A phenylalanine in the C-terminal loop of a Streptomyces 4-hydroxybenzoyl-CoA thioesterase was the landmark of the site modelled here with an antibody Fv. All structures and outcomes were predicted by computer, and none was measured.

Target sequence: MTRTFDIELVATTGDTNMVGNVYFATFIKWQGLCRELCLAKHAPSFLQRLDGDISALTESTSCKYLDELWVGDRVSVRMSIPWIRLHLMPLKFAYFRIDENGEKLVAQGEQMIACMRRNGREFQPGPWPAEMLALGEYMGSDIRRAFTT

Starting Fv: VH: QVQLLESGGKLVKPGGSLRLSCAASGFAFSNADMIWIRQAPGKGLEWISYISRDSDEIIYADSLMGRFTISRDNAKNSLYLQMNSLRTEDTAVYYCARALYLEGDDDDYGLLIFHWGQGTLVTVSS VL: DIVMTQSPLSLPVTPGEPASISCRSSQSVSSVEGLSFLEWYLQKPGQSPQLLIYLNTFRYSGVPDRFSGSGSGTDFTLKISRVEAEDAGVYYCMQFKKLPITFGGGTKVEIK

Predicted complex (target, then binder):
């Protein structure tokens, strides 16, 4: 069963440009927030390891903007994990404007993150730890090929 | 915190039947693959059976000879092992475990184990 | 079935000293990418097994860095650089490349 991890926000003046619509880079900030809150809730032991033998590298991030958000809008940011293989984990984000009549998709985002493992003095790509595979299982991600190419 | 608590282990005569239960908490049980593993007293560990999250894949170790049935109830976060035609060699501590069934290249398939239960003792004796 | 053979069967160790446990498989448990589908467990007295190392070299969360795994193919080693009293118990290797997953016979580490 596929799941998303969702956060709800209200756009504030600190999120907008001079025109009053949400600044494009704020969507990327919201990806980071959603990702970190998901890890804090579902994989807190992974967060504790990030200052030791594991590092997480954000290889890429993107956002496609479909409609505007304005100050005061209620926003639902929904993260999913399509698959986990070796050192790679893509994240997908859907952004919804919420009102009393329903919801509308206003943007879509993506990240690619990589697991980096300490090997002596260097970090090298390495497999995601078991707790991240467990997160993928919770999210309904394709993880059965986690250790194949 | 993940918890797996087995119950139902007791003394049973040879030829008897017994049903073990495993209560799961602290994770999304309905998304998890599950296994049973046993450990005879003073001996090593032996994998017994696997069930997928939706019960659509079930695998038994060949040594069981069709005597055991694994099942699950996702609404109750519970895993079960029905044991029939019990023998003295089935005496063991039985563990449920949270696992992941892995697909490999060249028909290689395995089980990654995340968490183990506390175990429940089954004694088969006259 | 892949047979897993551990040695020694019993290992008395003085606190603070290193310990080394060998595990050999009857056939390769490594992938073409160089991953070894091998785990190390510790079963402390009266407890269920707990995961120490997965994929031969990666410590599970909360496992102290005094534990390390090495080796490849068919020959694997778990090392404890400085044994502590809490490390007493039976250590098992397990392969998970093929069903049935199989365990080594165990190595009992005793603190003297």

Binder residues are marked HC or LC for the heavy or light chain, and unmarked residues belong to the target. Numbering runs sequentially along each chain and follows no antibody scheme.

At the start, that phenylalanine, F147, lay among HC L102, HC L112, LC L35, LC F37, LC L55 and LC F96. Nearby R144 formed salt bridges with HC D33 and HC E57, while E137, on a helix, paired with HC R98. The light chain also covered the loop from P127 to P129. Each candidate was built on the best design so far, the baseline, and compared with it.

The first candidate, HC Y50I + HC Y101D + LC F58Y, had a negative predicted effect. The new aspartate paired with R144, but that arginine lost its hydrogen bond from HC Y50 and its salt bridges to HC D33 and HC E57, probably a poor exchange. LC Y58 lay against R117 and P127 as the phenylalanine had.

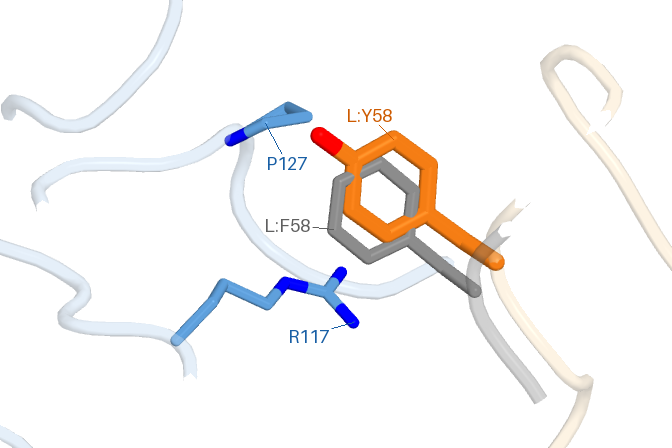
LC F58Y beside R117 and P127, with the old side chain gray, the new one orange and target residues blue. Here and below, any dashes link polar atoms that lie close in one sampled model; some don't hold up in repeat predictions, and the text doesn't count them.

For HC S52T + LC F37W + LC Y54F, the predicted effect was strongly negative, and no reliable binding arrangement emerged. The framework residue LC Y54 had hydrogen-bonded to R117 and the W128 backbone, which a phenylalanine side chain cannot do. Tryptophan may also have crowded F147, whereas HC S52 had only grazed R144.

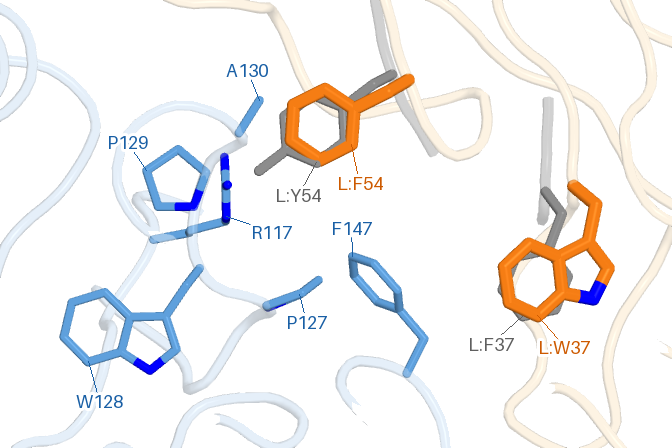
LC Y54F and LC F37W with R117, P127 to A130, and F147.

HC A99N + LC F37I + LC L55Y gave a large negative predicted effect and left the Fv's placement uncertain. Both light-chain positions had bordered F147, with LC L55 also meeting P127, so shrinking one and enlarging the other may have distorted the pocket. A contribution from the new asparagine near E137 could not be excluded.

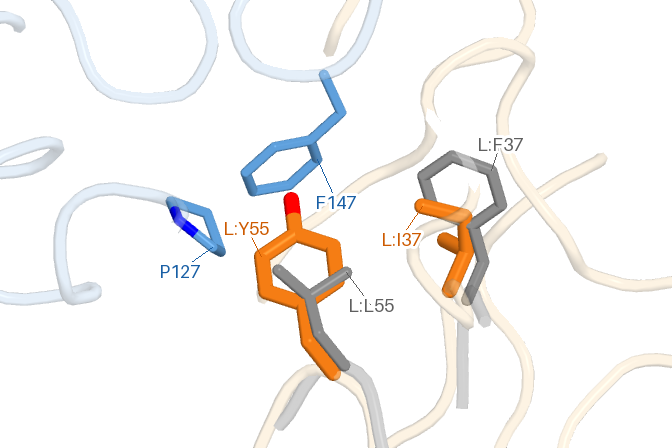
LC L55Y and LC F37I, overlaid on the baseline pose, with P127 and F147.

With HC L102I + HC D108E + LC F58Y, the predicted effect was positive, and the candidate became the baseline. The isoleucine stayed against F147 but gave up the leucine's contact with R144. Neither acid at HC 108 engaged the target steadily, and LC Y58 retained R117 and P127. These contacts did not explain the gain.

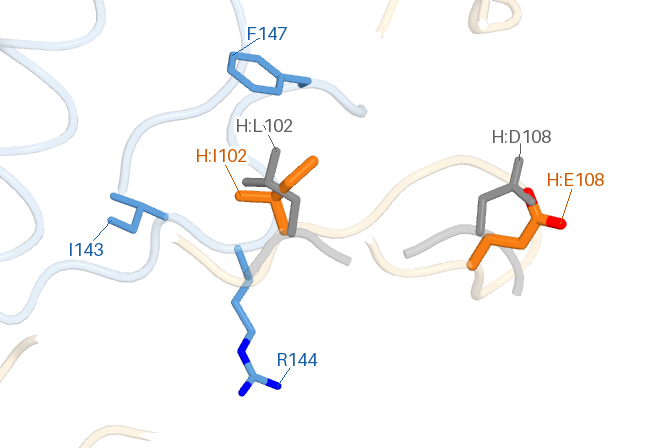
HC L102I and HC D108E, shown with I143, R144 and F147.

HC A28Y + HC L100F + HC Y101I had a positive predicted effect, and all three substitutions were carried forward. Where leucine had met L133 and I143, HC F100 also reached A134 and E137. HC Y28 added H42 to the alanine's contact with Y138, and HC I101 remained against R144. Broader coverage of the helices by aromatic rings plausibly outweighed the loss of the HC N31 hydrogen bond to the Y138 backbone and the HC F114 contact with L133.

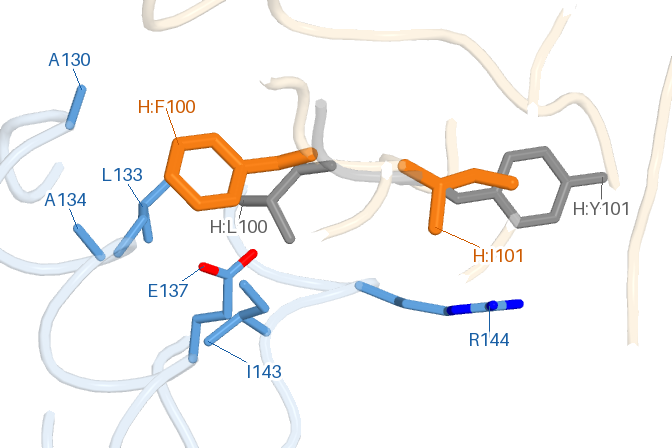
HC L100F and HC Y101I with L133, A134, E137, I143 and R144.

The predicted effect of HC L112T + LC S31L + LC F37G was sharply negative. Glycine removed a ring that had rested on F147, threonine scarcely reached that residue, and LC L35 lost touch with it too. The new LC L31 did meet F147, but apparently could not replace so much of its nonpolar enclosure.

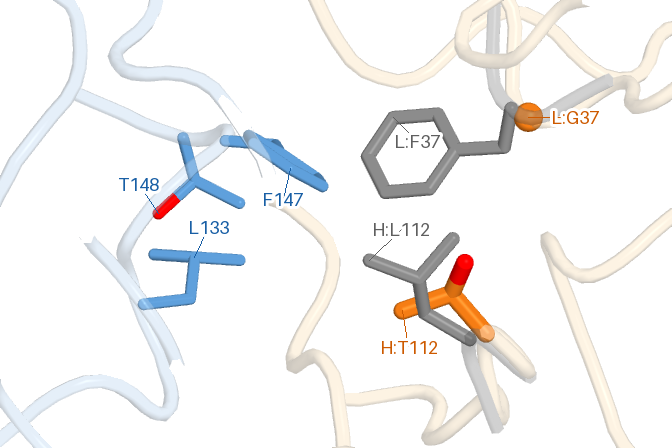
HC L112T and LC F37G with L133, F147 and T148.

HC Y28L + HC D33E + HC E103F was about neutral in predicted effect, so the baseline stood. Leucine kept Y138 but lost H42. The longer HC E33 formed a salt bridge with R144 while approaching the like charge of E137, effects that may have cancelled. HC F103 preserved the main-chain hydrogen bond with R144, which requires no particular side-chain group, and still lay along R144 and R145.

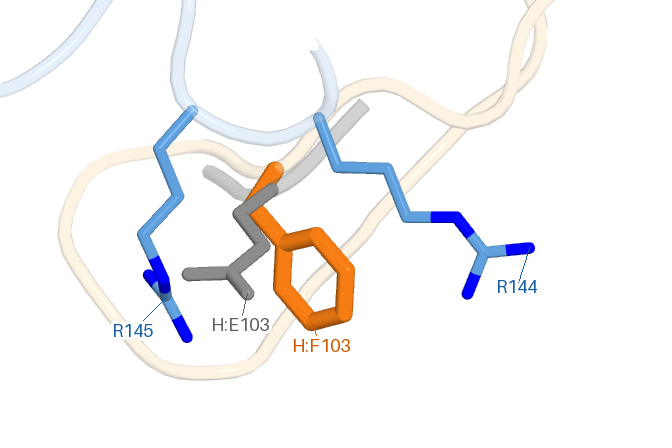
HC E103F beside R144 and R145.

For HC R98N + LC L55V + LC R59E, the predicted effect was negative. The salt bridge from HC 98 to E137 became a hydrogen bond, and the shorter valine held F147 but no longer reached P127. Either loss could have outweighed the backbone hydrogen bond that LC E59 made to R49.

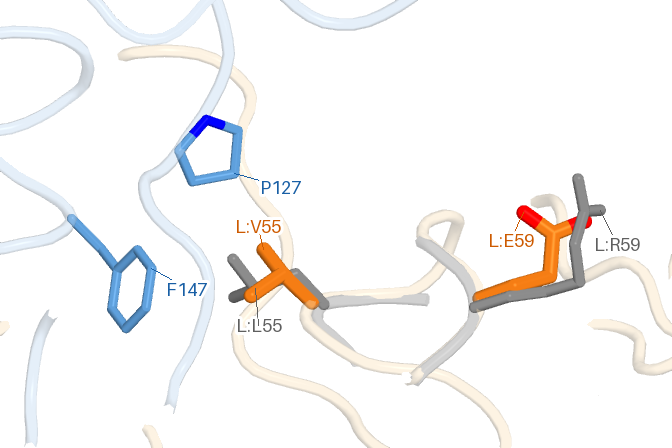
LC L55V and LC R59E, shown with P127 and F147.

Combining HC N31F + HC Y109F + LC Y54K produced a strongly negative predicted effect, with no dependable model of the complex. The two heavy-chain residues had been marginal, whereas LC Y54 had hydrogen-bonded to the W128 backbone and touched P129, A130 and F147. A flexible, charged lysine in that largely nonpolar setting was the likeliest cause, though it was not tested alone.

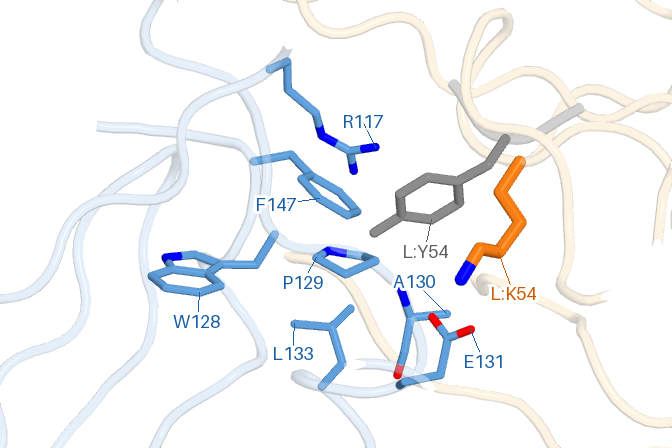
LC Y54K, overlaid on the baseline pose, with R117, W128 to E131, L133 and F147.

HC N31L + HC D33A + HC R53L came out negative in predicted effect. All three original residues had lain at the fringe of E137. HC L31 settled against E137 and Y138, while the other two replacements made no lasting contact. Elsewhere, R144 exchanged HC E57 for HC E103 as a salt-bridge partner, and LC L35 left P127. The mixed changes suggested no single cause.

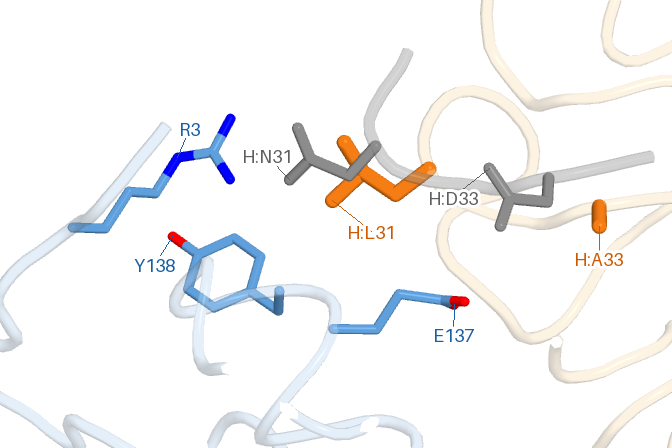
HC N31L and HC D33A with R3, E137 and Y138.

The candidate HC Y50K + LC E33D + LC L55I also had a negative predicted effect. Aspartate kept hydrogen bonding to T149 and added T148, but isoleucine lost P127, as valine had, suggesting that β-branched residues fitted LC 55 less well. The lysine found no steady partner, and its charge may have disturbed the pairing of HC E57 with R144, which disappeared. LC F96 also left F147.

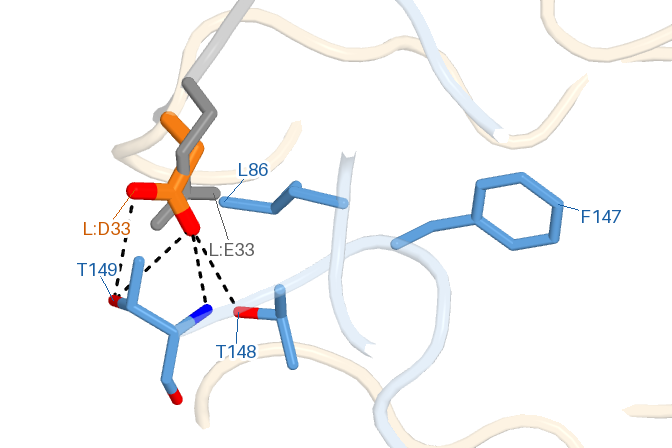
LC E33D with L86, F147, T148 and T149.

With HC F100T + HC I101L + LC S31Y, the predicted effect was negative. Threonine retained only I143, giving up L133, A134 and E137, while leucine met R144 as isoleucine had. LC Y31 touched F147 and hydrogen-bonded to its backbone, but LC L35 withdrew from it. Uncovering the helix seemed the main cost.

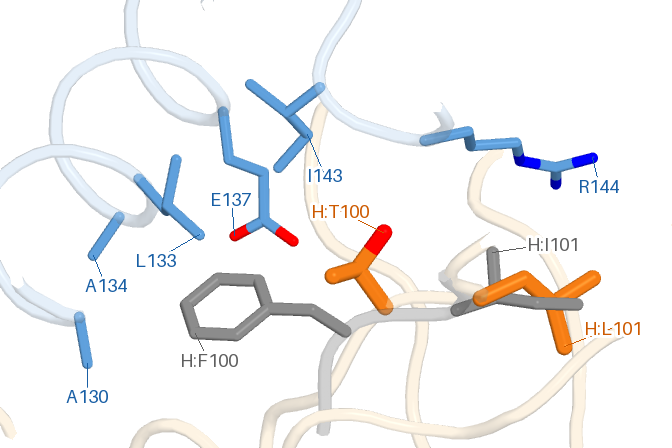
HC F100T and HC I101L with L133, A134, E137, I143 and R144.

HC A99V + LC S31N + LC Y60K brought a positive predicted effect and replaced the baseline. Serine had hardly reached F147, whereas asparagine hydrogen-bonded to its backbone and, unlike tyrosine, left the LC L35 contact intact. Valine only brushed E137, like the alanine, and lysine gave up a faint contact with E131. The new hydrogen bond was the clearest explanation, although no candidate isolated it.

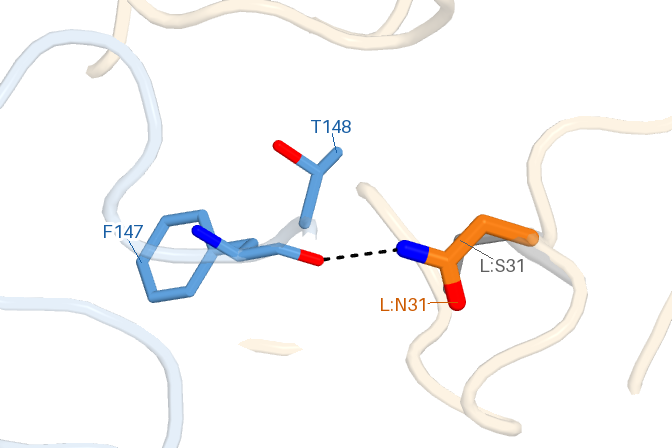
LC S31N beside F147 and T148.

For HC F100L + HC I102L + LC N56D, the predicted effect was negative. HC L100 gained A130 but lost E137, which acquired a salt bridge from HC R53 and an acidic neighbour in HC D33. HC L102 spread onto L133, I143 and R144, yet HC L112 and LC F96 both parted from F147, so its wider reach may have come at the pocket's expense. LC 56 made no steady contact before or after.

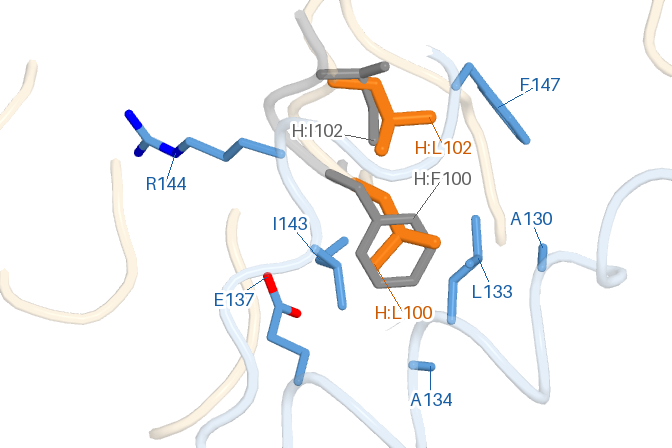
HC F100L and HC I102L with A130, L133, A134, E137, I143, R144 and F147.

HC A32L + HC F114M + LC F96D had a severely negative predicted effect, and the Fv could not be placed with confidence. HC F114 had covered A130, E131 and A134, and LC F96 had flanked F147, where a carboxylate would be expected to fit poorly. Losing either ring, or adding bulk at HC 32 near E137, could have been responsible.

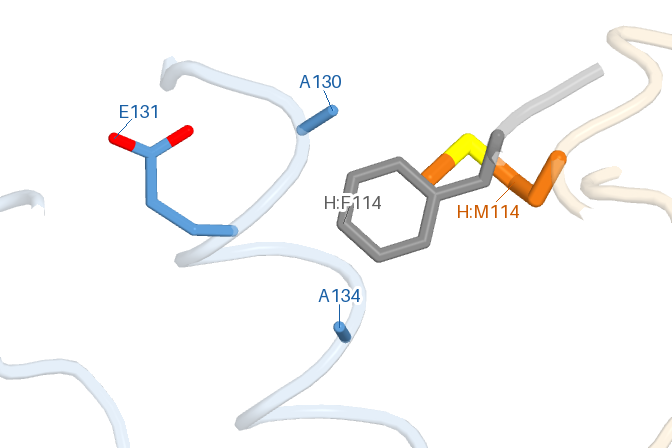
HC F114M beside A130, E131 and A134.

The predicted effect of HC Y28W + HC F100M + HC I102L was strongly negative. Tryptophan kept Y138 and extended to M1 and R3, but methionine held only I143, leaving the helix. HC L102 still met F147, while HC L112 and LC F96 again lost it. Both candidates that restored this leucine also removed HC F100, so the two influences could not be separated.

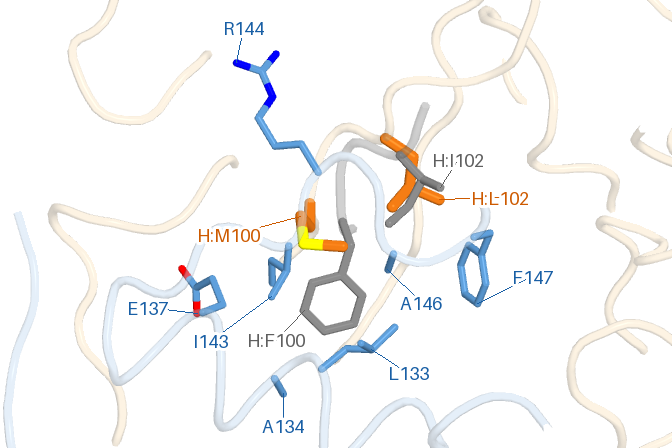
HC F100M and HC I102L with L133, A134, E137, I143, R144 and F147.

The best design overall was the baseline set by the thirteenth candidate, carrying HC A28Y + HC A99V + HC L100F + HC Y101I + HC L102I + HC D108E + LC S31N + LC F58Y + LC Y60K. Its predicted binding was far better than that of the starting Fv, and its interface was modelled with confidence.

Final Fv: VH: QVQLLESGGKLVKPGGSLRLSCAASGFYFSNADMIWIRQAPGKGLEWISYISRDSDEIIYADSLMGRFTISRDNAKNSLYLQMNSLRTEDTAVYYCARVFIIEGDDDEYGLLIFHWGQGTLVTVSS VL: DIVMTQSPLSLPVTPGEPASISCRSSQSVSNVEGLSFLEWYLQKPGQSPQLLIYLNTYRKSGVPDRFSGSGSGTDFTLKISRVEAEDAGVYYCMQFKKLPITFGGGTKVEIK

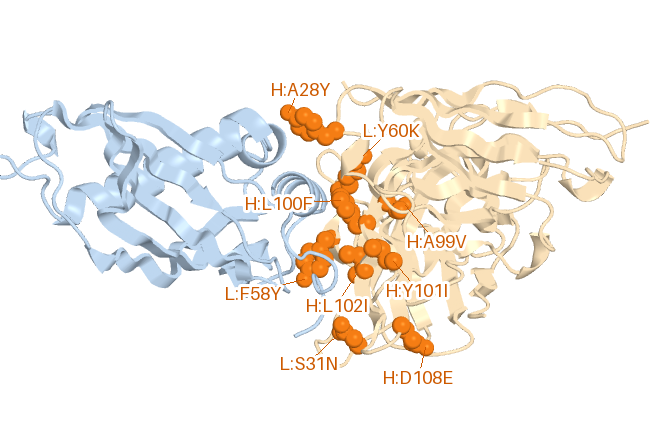
The final complex, with the target pale blue, the binder pale orange and side chains that differ from the start as orange spheres.

The predictions favored, above all, a close nonpolar enclosure for F147: rings at LC F37 and LC F96, and aliphatic side chains at HC I102, HC L112, LC L35 and LC L55, with LC N31 hydrogen-bonding to the target backbone. On the helix from A130 to Y138 they favored aromatic cover from HC F100 and HC F114, and less clearly from HC Y28. Along P127 to P129, the preferred design offered the ring and hydroxyl of LC Y54, leucine at LC 55 and an aromatic residue at LC 58. Around this core it matched charges, HC R98 to E137, HC E57 to R144 and HC E103 to R145, although a candidate with phenylalanine at HC 103 fared about as well.

Because substitutions came in groups, these preferences remained inferences. The predictions went against candidates that resized LC F37, put charge at LC 54 or LC 96, removed the LC Y54 hydroxyl, replaced HC F100 or broke the salt bridges of HC R98 or HC E57. Extra contacts at the rim did not make up for a loosened hold on F147 or the helix.